The target is the bacterial toxin HigB-1: MIESFACKRTQRLFEGAGCSNSFRAFRRQAERKLQLLDSATTLDFLRSPPGNRLEALRGDRQGQYSIRINDQWRICFRFENGAAFDVEIVDYH

The starting antibody Fv, with its heavy (H:) and light (L:) chains each numbered sequentially, is: VH: QVQLQQSGPRLVRPSQTLSLTCAISGDLIDSLLVEWSWIRQSPSRGLEWLGRTDVGIRWDNDYAVSVKSRITVNPDTSRNQFTLQLNSVTPEDTALYYCARKNDNDPDSDIWGQGTLVTVSS VL: QSALTQPASVSGSPGQSITISCTGTSSDVKNLNYLSWYQQHPDKAPKVLLYEVKYRPSGVSSRFSGSKSGNTASLTISGLQAEDQADYHCSSVDSDGLWVFGGGTKLTVL

Predicted structure:
Amino acid sequence: MIESFACKRTQRLFEGAGCSNSFRAFRRQAERKLQLLDSATTLDFLRSPPGNRLEALRGDRQGQYSIRINDQWRICFRFENGAAFDVEIVDYH
Amino acid sequence: QVQLQQSGPRLVRPSQTLSLTCAISGDLIDSLLVEWSWIRQSPSRGLEWLGRTDVGIRWDNDYAVSVKSRITVNPDTSRNQFTLQLNSVTPEDTALYYCARKNDNDPDSDIWGQGTLVTVSS
Amino acid sequence: QSALTQPASVSGSPGQSITISCTGTSSDVKNLNYLSWYQQHPDKAPKVLLYEVKYRPSGVSSRFSGSKSGNTASLTISGLQAEDQADYHCSSVDSDGLWVFGGGTKLTVL
């Protein structure tokens, strides 16, 4: 279950309150991945399907994970006690 | 191996409803992270995306602006298929109709049905 | 009218390279980062050739490559072969994420 967001644009997209111009081209993919994340009670749920490319992040995002939307965009989050925190759509260049 | 099998009438009269069915094997219509589309092809318009459905986590259909007032795409989880309904057809709706699957995580997952040529005429 | 413009036809001789262009012609098609190319042989459904401008699905020859510059994407076929004779379609998304297709290009191998 998603408990918090680090990004207002991500929060609005998840809540059905609007889609920023930067997300429009992949809006549906992002919505489906956010719903998948909201359904997750374990990290192992997110490993399948493997195209999610679940990844533990390093450096400034140590303690976070990401799943893929497409080759340019990912969802970053912390995952603790069956819930996702600080959820954010990120341009991963 | 995923396959899409299309069925439906090949001749429809003007002002009636065009109805086509796409049956899915090797996958489930409610599979996560996939969407199911209808596309048509004609000599004058080329390929034209008509609309989509996804059944997984979020039920939300999108339709092309050109047909939005006349189109419905209906998933049927019990029969593992989805349908196209296009109301009030004219001869301009004559085309080769395809169904297709797209998977967010696997670009190789663009699977197309065999196509159904539908003629709209008196 | 398609928001993506392709030449109606191109031709080349075996062994040569050819390029097919796909140009976004409206404000609704502002970015081509999600552009795909499809190959369609006669009486067959289109098949994905490239996605996200330049990535090849498994089983697609490295003779097919893609690029973009500004609002124009390009499909390049090197080492042209007889079986490359087909229709080629570009596909992208508009500003609302809805699919759009180009008008298609018929490639003739001389």

All structures and binding outcomes here are computed predictions, not measurements.

Round 1 makes the edit H:R52Q in CDR-H2, where the arginine rests against R28 despite their shared positive charge (target residues carry no prefix). For the binder carrying H:R52Q, predicted association is strongly disfavored relative to the starting design. No reliable binding pose emerges. Arginines can stack their flat guanidinium groups when nearby acids offset the charge, and glutamine may be too short to take over that role.

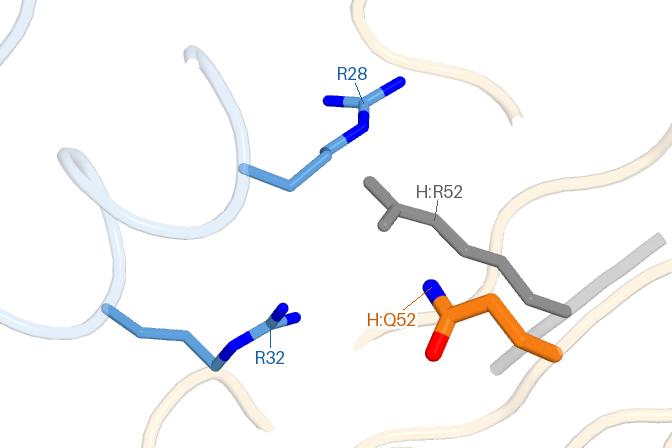
H:R52Q is shown with R28 and R32, with the old side chain in gray, the new one in orange and target residues in blue. The close-ups each come from a single predicted structure, whose polar contacts are dashed; the discussion ignores those that don't recur across predictions.

Round 2 tries L:G97E in CDR-L3, at a glycine that only grazes R24 and A25. The predicted effect on binding is severely detrimental, and the complex cannot be modelled with confidence. An acid might seem suited to the neighborhood of R24, but the loop probably needs glycine's small size or backbone freedom.

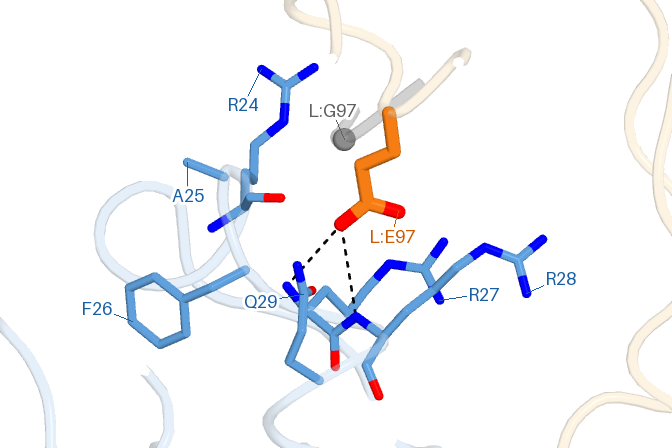
L:G97E is shown with the target stretch from R24 to Q29.

Round 3 introduces H:G56S in CDR-H2, where the glycine has no consistent contact with the target. Predicted binding by this variant surpasses that of the starting design, and it becomes the best design so far. The serine lies against R32 and Q35, while H:I57 and H:D60 make new contacts with R28. Farther away, L:Y34 trades A25 and W73 for Q29, and H:N105 loses its hydrogen bond to N52. The gain may come from these adjustments or from a less flexible loop.

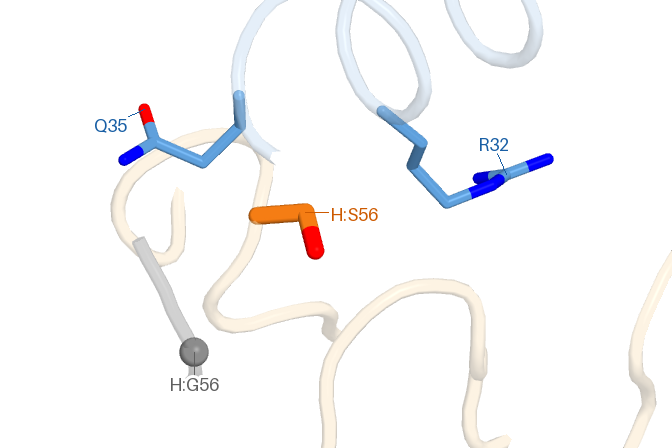
H:G56S is shown with R32 and Q35, with the old binder laid onto the new pose.

Round 4 combines H:L33F/L:Y55H. The CDR-H1 leucine nestles among R32, K33, L36 and P49, and the CDR-L2 tyrosine touches and hydrogen-bonds to D71. With this pair on the binder, predicted binding is far down against the best design so far. There is no trustworthy pose, and this round alone cannot divide the loss between the edits.

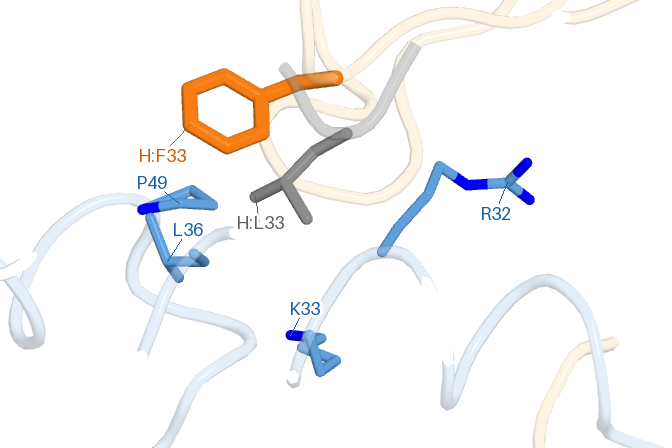
H:L33F is shown with R32, K33, L36 and P49.

Round 5 takes H:L33F alone, replacing the same leucine among R32, K33, L36 and P49. Modelled association is strongly disfavored relative to the best design so far, again without a dependable pose. This edit is therefore enough to account for a loss like the previous one. Both residues are hydrophobic, so shape is the likely problem: a broad, rigid ring may not fit where a branched leucine does.

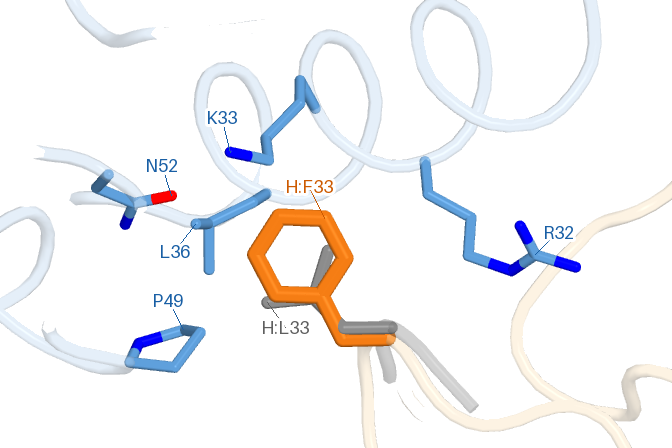
H:L33F is shown with R32, K33, L36, P49 and N52.

Round 6 makes H:S56L, exchanging the serine that lies against R32 and Q35. The computed effect on binding is favorable, and leucine is carried forward. Yet it holds no lasting contact with the target, and H:I57 loses its contact with R28, so the contacts do not explain the gain. Since both serine and leucine improve on glycine, this position may act through the shape of the loop.

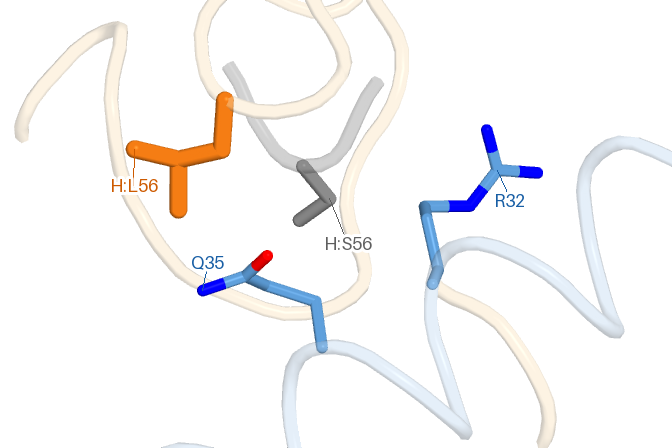
H:S56L is shown with R32 and Q35.

Round 7 pairs H:R52E/L:Y55Q, changing the arginine beside R28 and the tyrosine bonded to D71. Predicted binding trails far behind that of the best design so far, and no convincing complex forms. The edits cannot be separated, but the result agrees with round 1 in suggesting that two neighboring arginines need not be a defect.

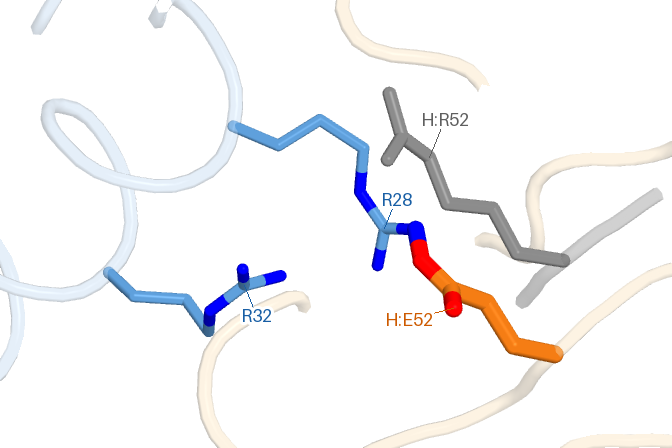
H:R52E is shown with R28 and R32.

Round 8 applies H:L32M/L:S95D. The CDR-H1 leucine touches Q35, and the CDR-L3 serine shares a backbone-to-backbone hydrogen bond with A25. Predicted binding goes up, and both edits join the best design so far. Methionine keeps Q35 and also reaches L36 and S39. The aspartate only brushes R24 and A25, without the backbone bond, and L:Y34 loses a hydrogen bond to the I69 backbone. A longer, flexible side chain may follow the target helix better, and an acid may suit the positive surroundings of R24, but neither edit can be credited alone.

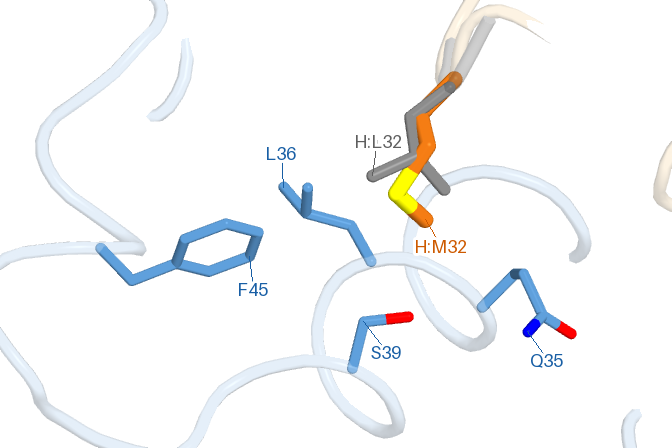
H:L32M is shown with Q35, L36, S39 and F45.

Round 9 tests H:D54E in CDR-H2, where the aspartate sits against R32 in a salt bridge. Association is predicted to be strongly disfavored relative to the best design so far. Glutamate bridges to both R28 and R32, but the pose shifts. H:R52 loses its packing on R28 and comes near the like charge of R32, while H:E35 and H:I57 lose packing on R32 and E31, respectively. The extra methylene apparently disturbs more than the added salt bridge repays.

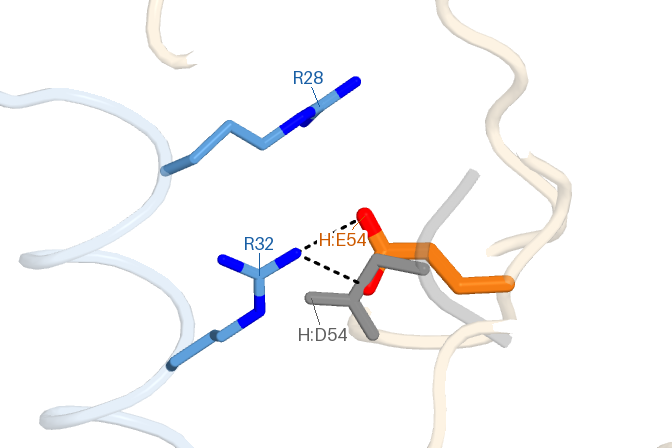
H:D54E is shown with R28 and R32.

Round 10 makes L:W99S in CDR-L3, at a tryptophan in marginal contact with Q29. The modelled effect on binding is highly detrimental. Serine makes no steady target contact, and H:N105 picks up P49. These small changes hardly explain the loss. The large ring may instead support the binding loops where the heavy and light domains meet.

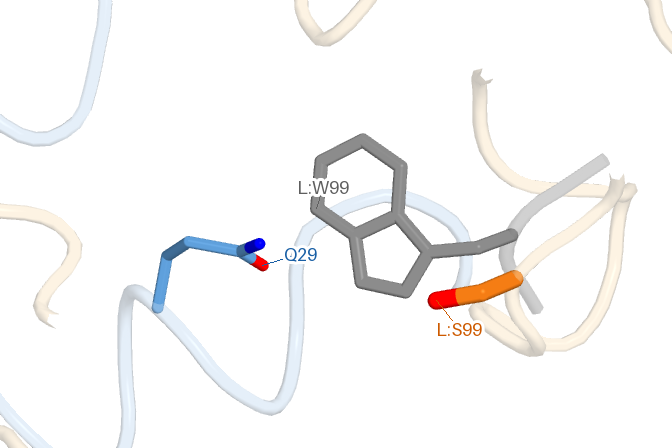
L:W99S is shown with Q29.

Round 11 tries L:Y55H alone. In the best design so far, this tyrosine lies against both R53 and D71 and hydrogen-bonds to each. Predicted binding by the variant trails that design's. Histidine keeps D71 but loses R53. Although L:E52 gains a hydrogen bond to the D71 backbone, L:Y34 loses its contacts with F26 and Q29 and its hydrogen bond to N70. Tyrosine's longer reach probably lets it span both partners.

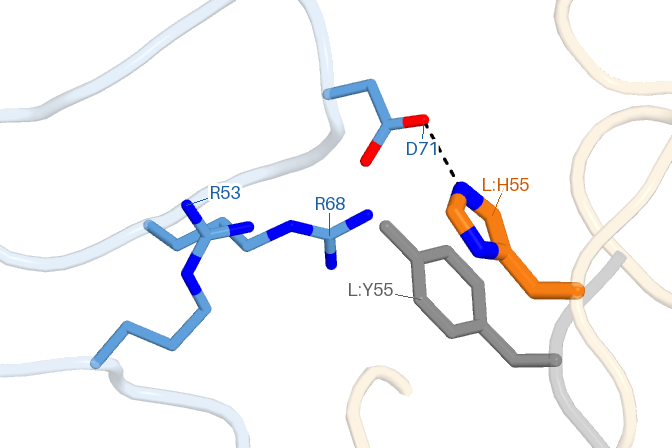
L:Y55H is shown with R53, R68 and D71.

Round 12 introduces H:E35W in CDR-H1, where the glutamate presses against R32 and forms a salt bridge with it. With H:E35W on the binder, predicted binding is sharply down from the best design so far. No credible pose results. Tryptophan removes the charge and adds bulk, and either could be responsible.

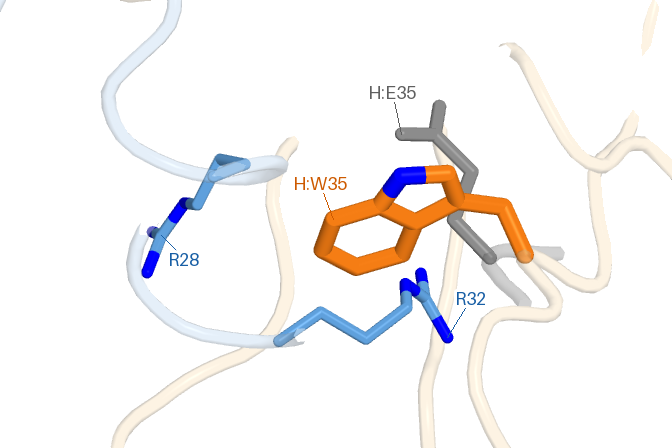
H:E35W is shown with R28 and R32.

Round 13 combines H:L33F/L:Y34Q. The leucine sits among R32, K33, L36 and P49, while the CDR-L1 tyrosine touches F26, Q29 and N70 and hydrogen-bonds to N70. Computed association is heavily disfavored relative to the best design so far, and the binder cannot be placed reliably. Because H:L33F already causes a large loss alone, this says little about L:Y34Q.

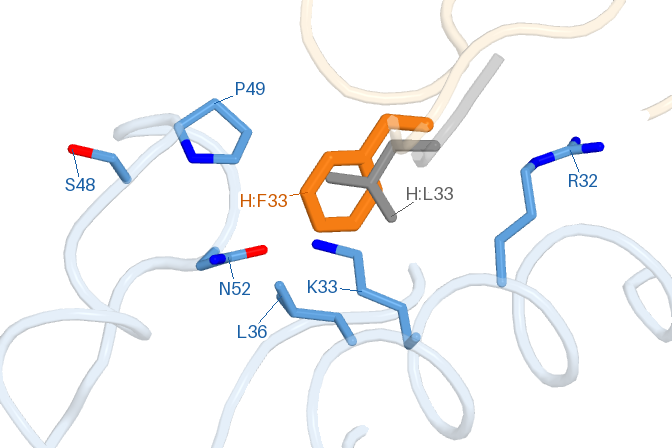
H:L33F is shown with R32, K33, L36, S48, P49 and N52.

Round 14 makes H:D60S in CDR-H2, at an aspartate linked to R28 by a backbone hydrogen bond. The predicted effect on binding is about neutral, and the aspartate stays. Serine rests against R28 instead. The charge here appears dispensable, perhaps because the framework residue H:D62 also offers R28 an acidic partner.

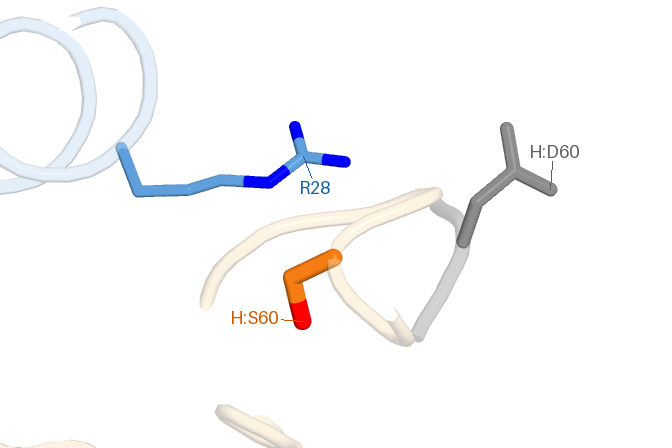
H:D60S is shown with R28.

Round 15 tests H:E35S, replacing the glutamate salt-bridged to R32. Expected binding falls far short of that of the best design so far. Serine scarcely reaches R32, H:R52 loses its packing on R28, and H:R58 comes close to the like charges of R27 and R28. Since a small residue also fares badly, bulk alone is unlikely to explain the sensitivity of this position.

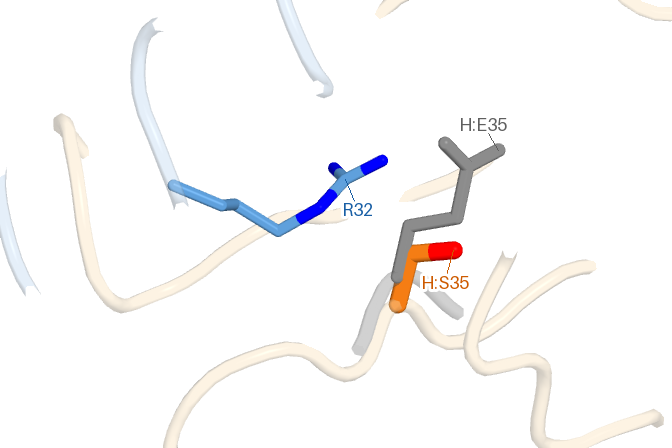
H:E35S is shown with R32.

Round 16 puts H:E35L at that same partner of R32. Predicted binding is steeply down against the best design so far, with no well-defined pose. Leucine is close to glutamate in size but cannot form a salt bridge. Large, small and medium uncharged replacements all lose heavily, which points to the negative charge as the feature that matters.

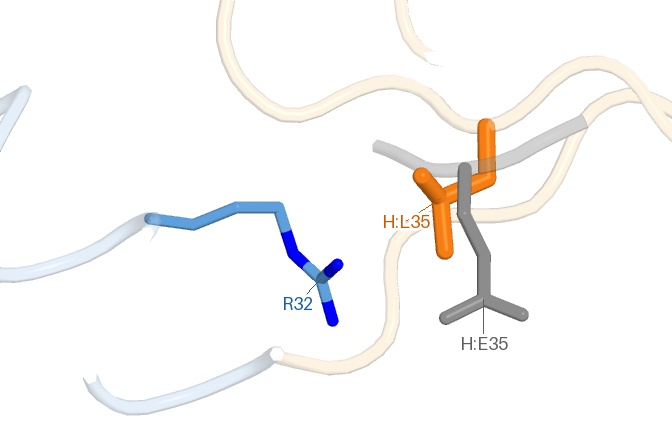
H:E35L is shown with R32.

Round 17 pairs L:N33R/L:D95I. The CDR-L1 asparagine hydrogen-bonds to Q72, and the aspartate lightly touches R24 and A25. For this binder, modelled association is disfavored relative to the best design so far. Arginine gives up Q72 to lie against A25, isoleucine restores the backbone bond with A25, and H:E35 loses its packing on R32. Making the binder more positive near an arginine-rich surface may be costly, though neither edit is isolated.

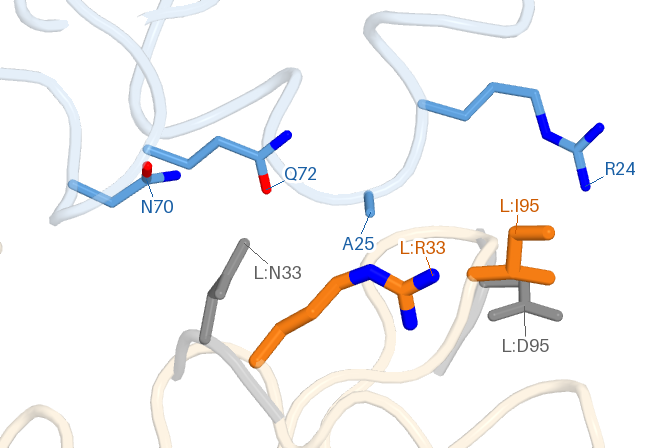
L:N33R/L:D95I is shown with R24, A25, N70 and Q72.

Round 18 applies H:E35H/H:I57R. The glutamate is salt-bridged to R32, and the CDR-H2 isoleucine lies across E31, R32 and Q35. The predicted effect on binding is strongly detrimental, and neither edit is kept. In a shifted pose, histidine touches R32 without a salt bridge, while the new arginine forms one with E31 but sits near the like charge of R28. The loss fits the other H:E35 replacements, although H:I57R may contribute.

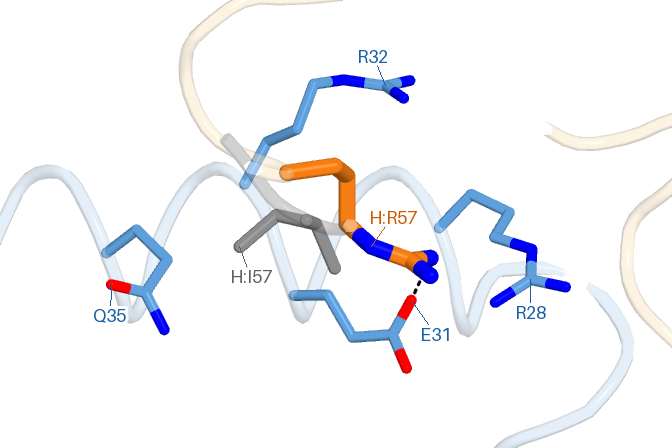
H:I57R is shown with R28, E31, R32 and Q35.

The best design overall carries H:L32M/H:G56L/L:S95D and is predicted to bind far better than the start, with a confidently modelled interface. Its sequence is: VH: QVQLQQSGPRLVRPSQTLSLTCAISGDLIDSMLVEWSWIRQSPSRGLEWLGRTDVLIRWDNDYAVSVKSRITVNPDTSRNQFTLQLNSVTPEDTALYYCARKNDNDPDSDIWGQGTLVTVSS VL: QSALTQPASVSGSPGQSITISCTGTSSDVKNLNYLSWYQQHPDKAPKVLLYEVKYRPSGVSSRFSGSKSGNTASLTISGLQAEDQADYHCSSVDDDGLWVFGGGTKLTVL

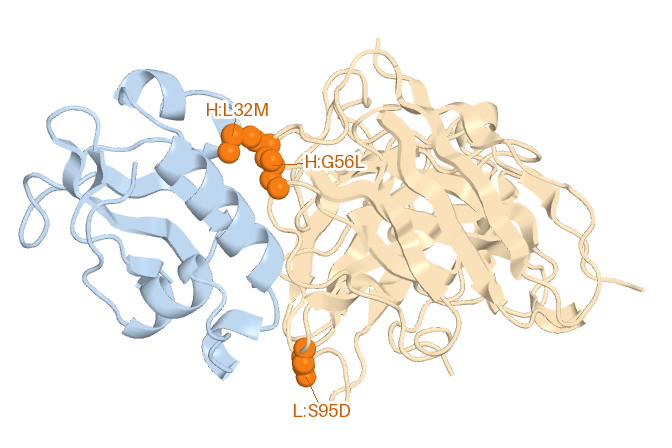
The whole final complex is shown with the target in pale blue, the binder in pale orange and the side chains that differ from the start as orange spheres.

Against HigB-1, the predictions favor a binder that meets the basic helix around R28 and R32 with precisely placed acids. R32 is held by H:E35, H:D54 and H:D104, and length matters along with charge, with glutamate favored at H:35 and aspartate at H:54. R28 pairs with H:D62 and rests against H:R52, which is best left as arginine, while H:60 tolerates serine. Beside this charged center, the favored design has leucine at H:33 and H:56, and methionine at H:32 together with aspartate at L:95.

On the light chain, the predictions favor tyrosine at L:55 to span R53 and D71, along with glycine at L:97 and tryptophan at L:99 despite their slight contact with the target. The changes to avoid are removing the acid at H:35, lengthening the one at H:54, putting phenylalanine at H:33, and replacing a residue merely because it sits near a like charge or seems to touch little.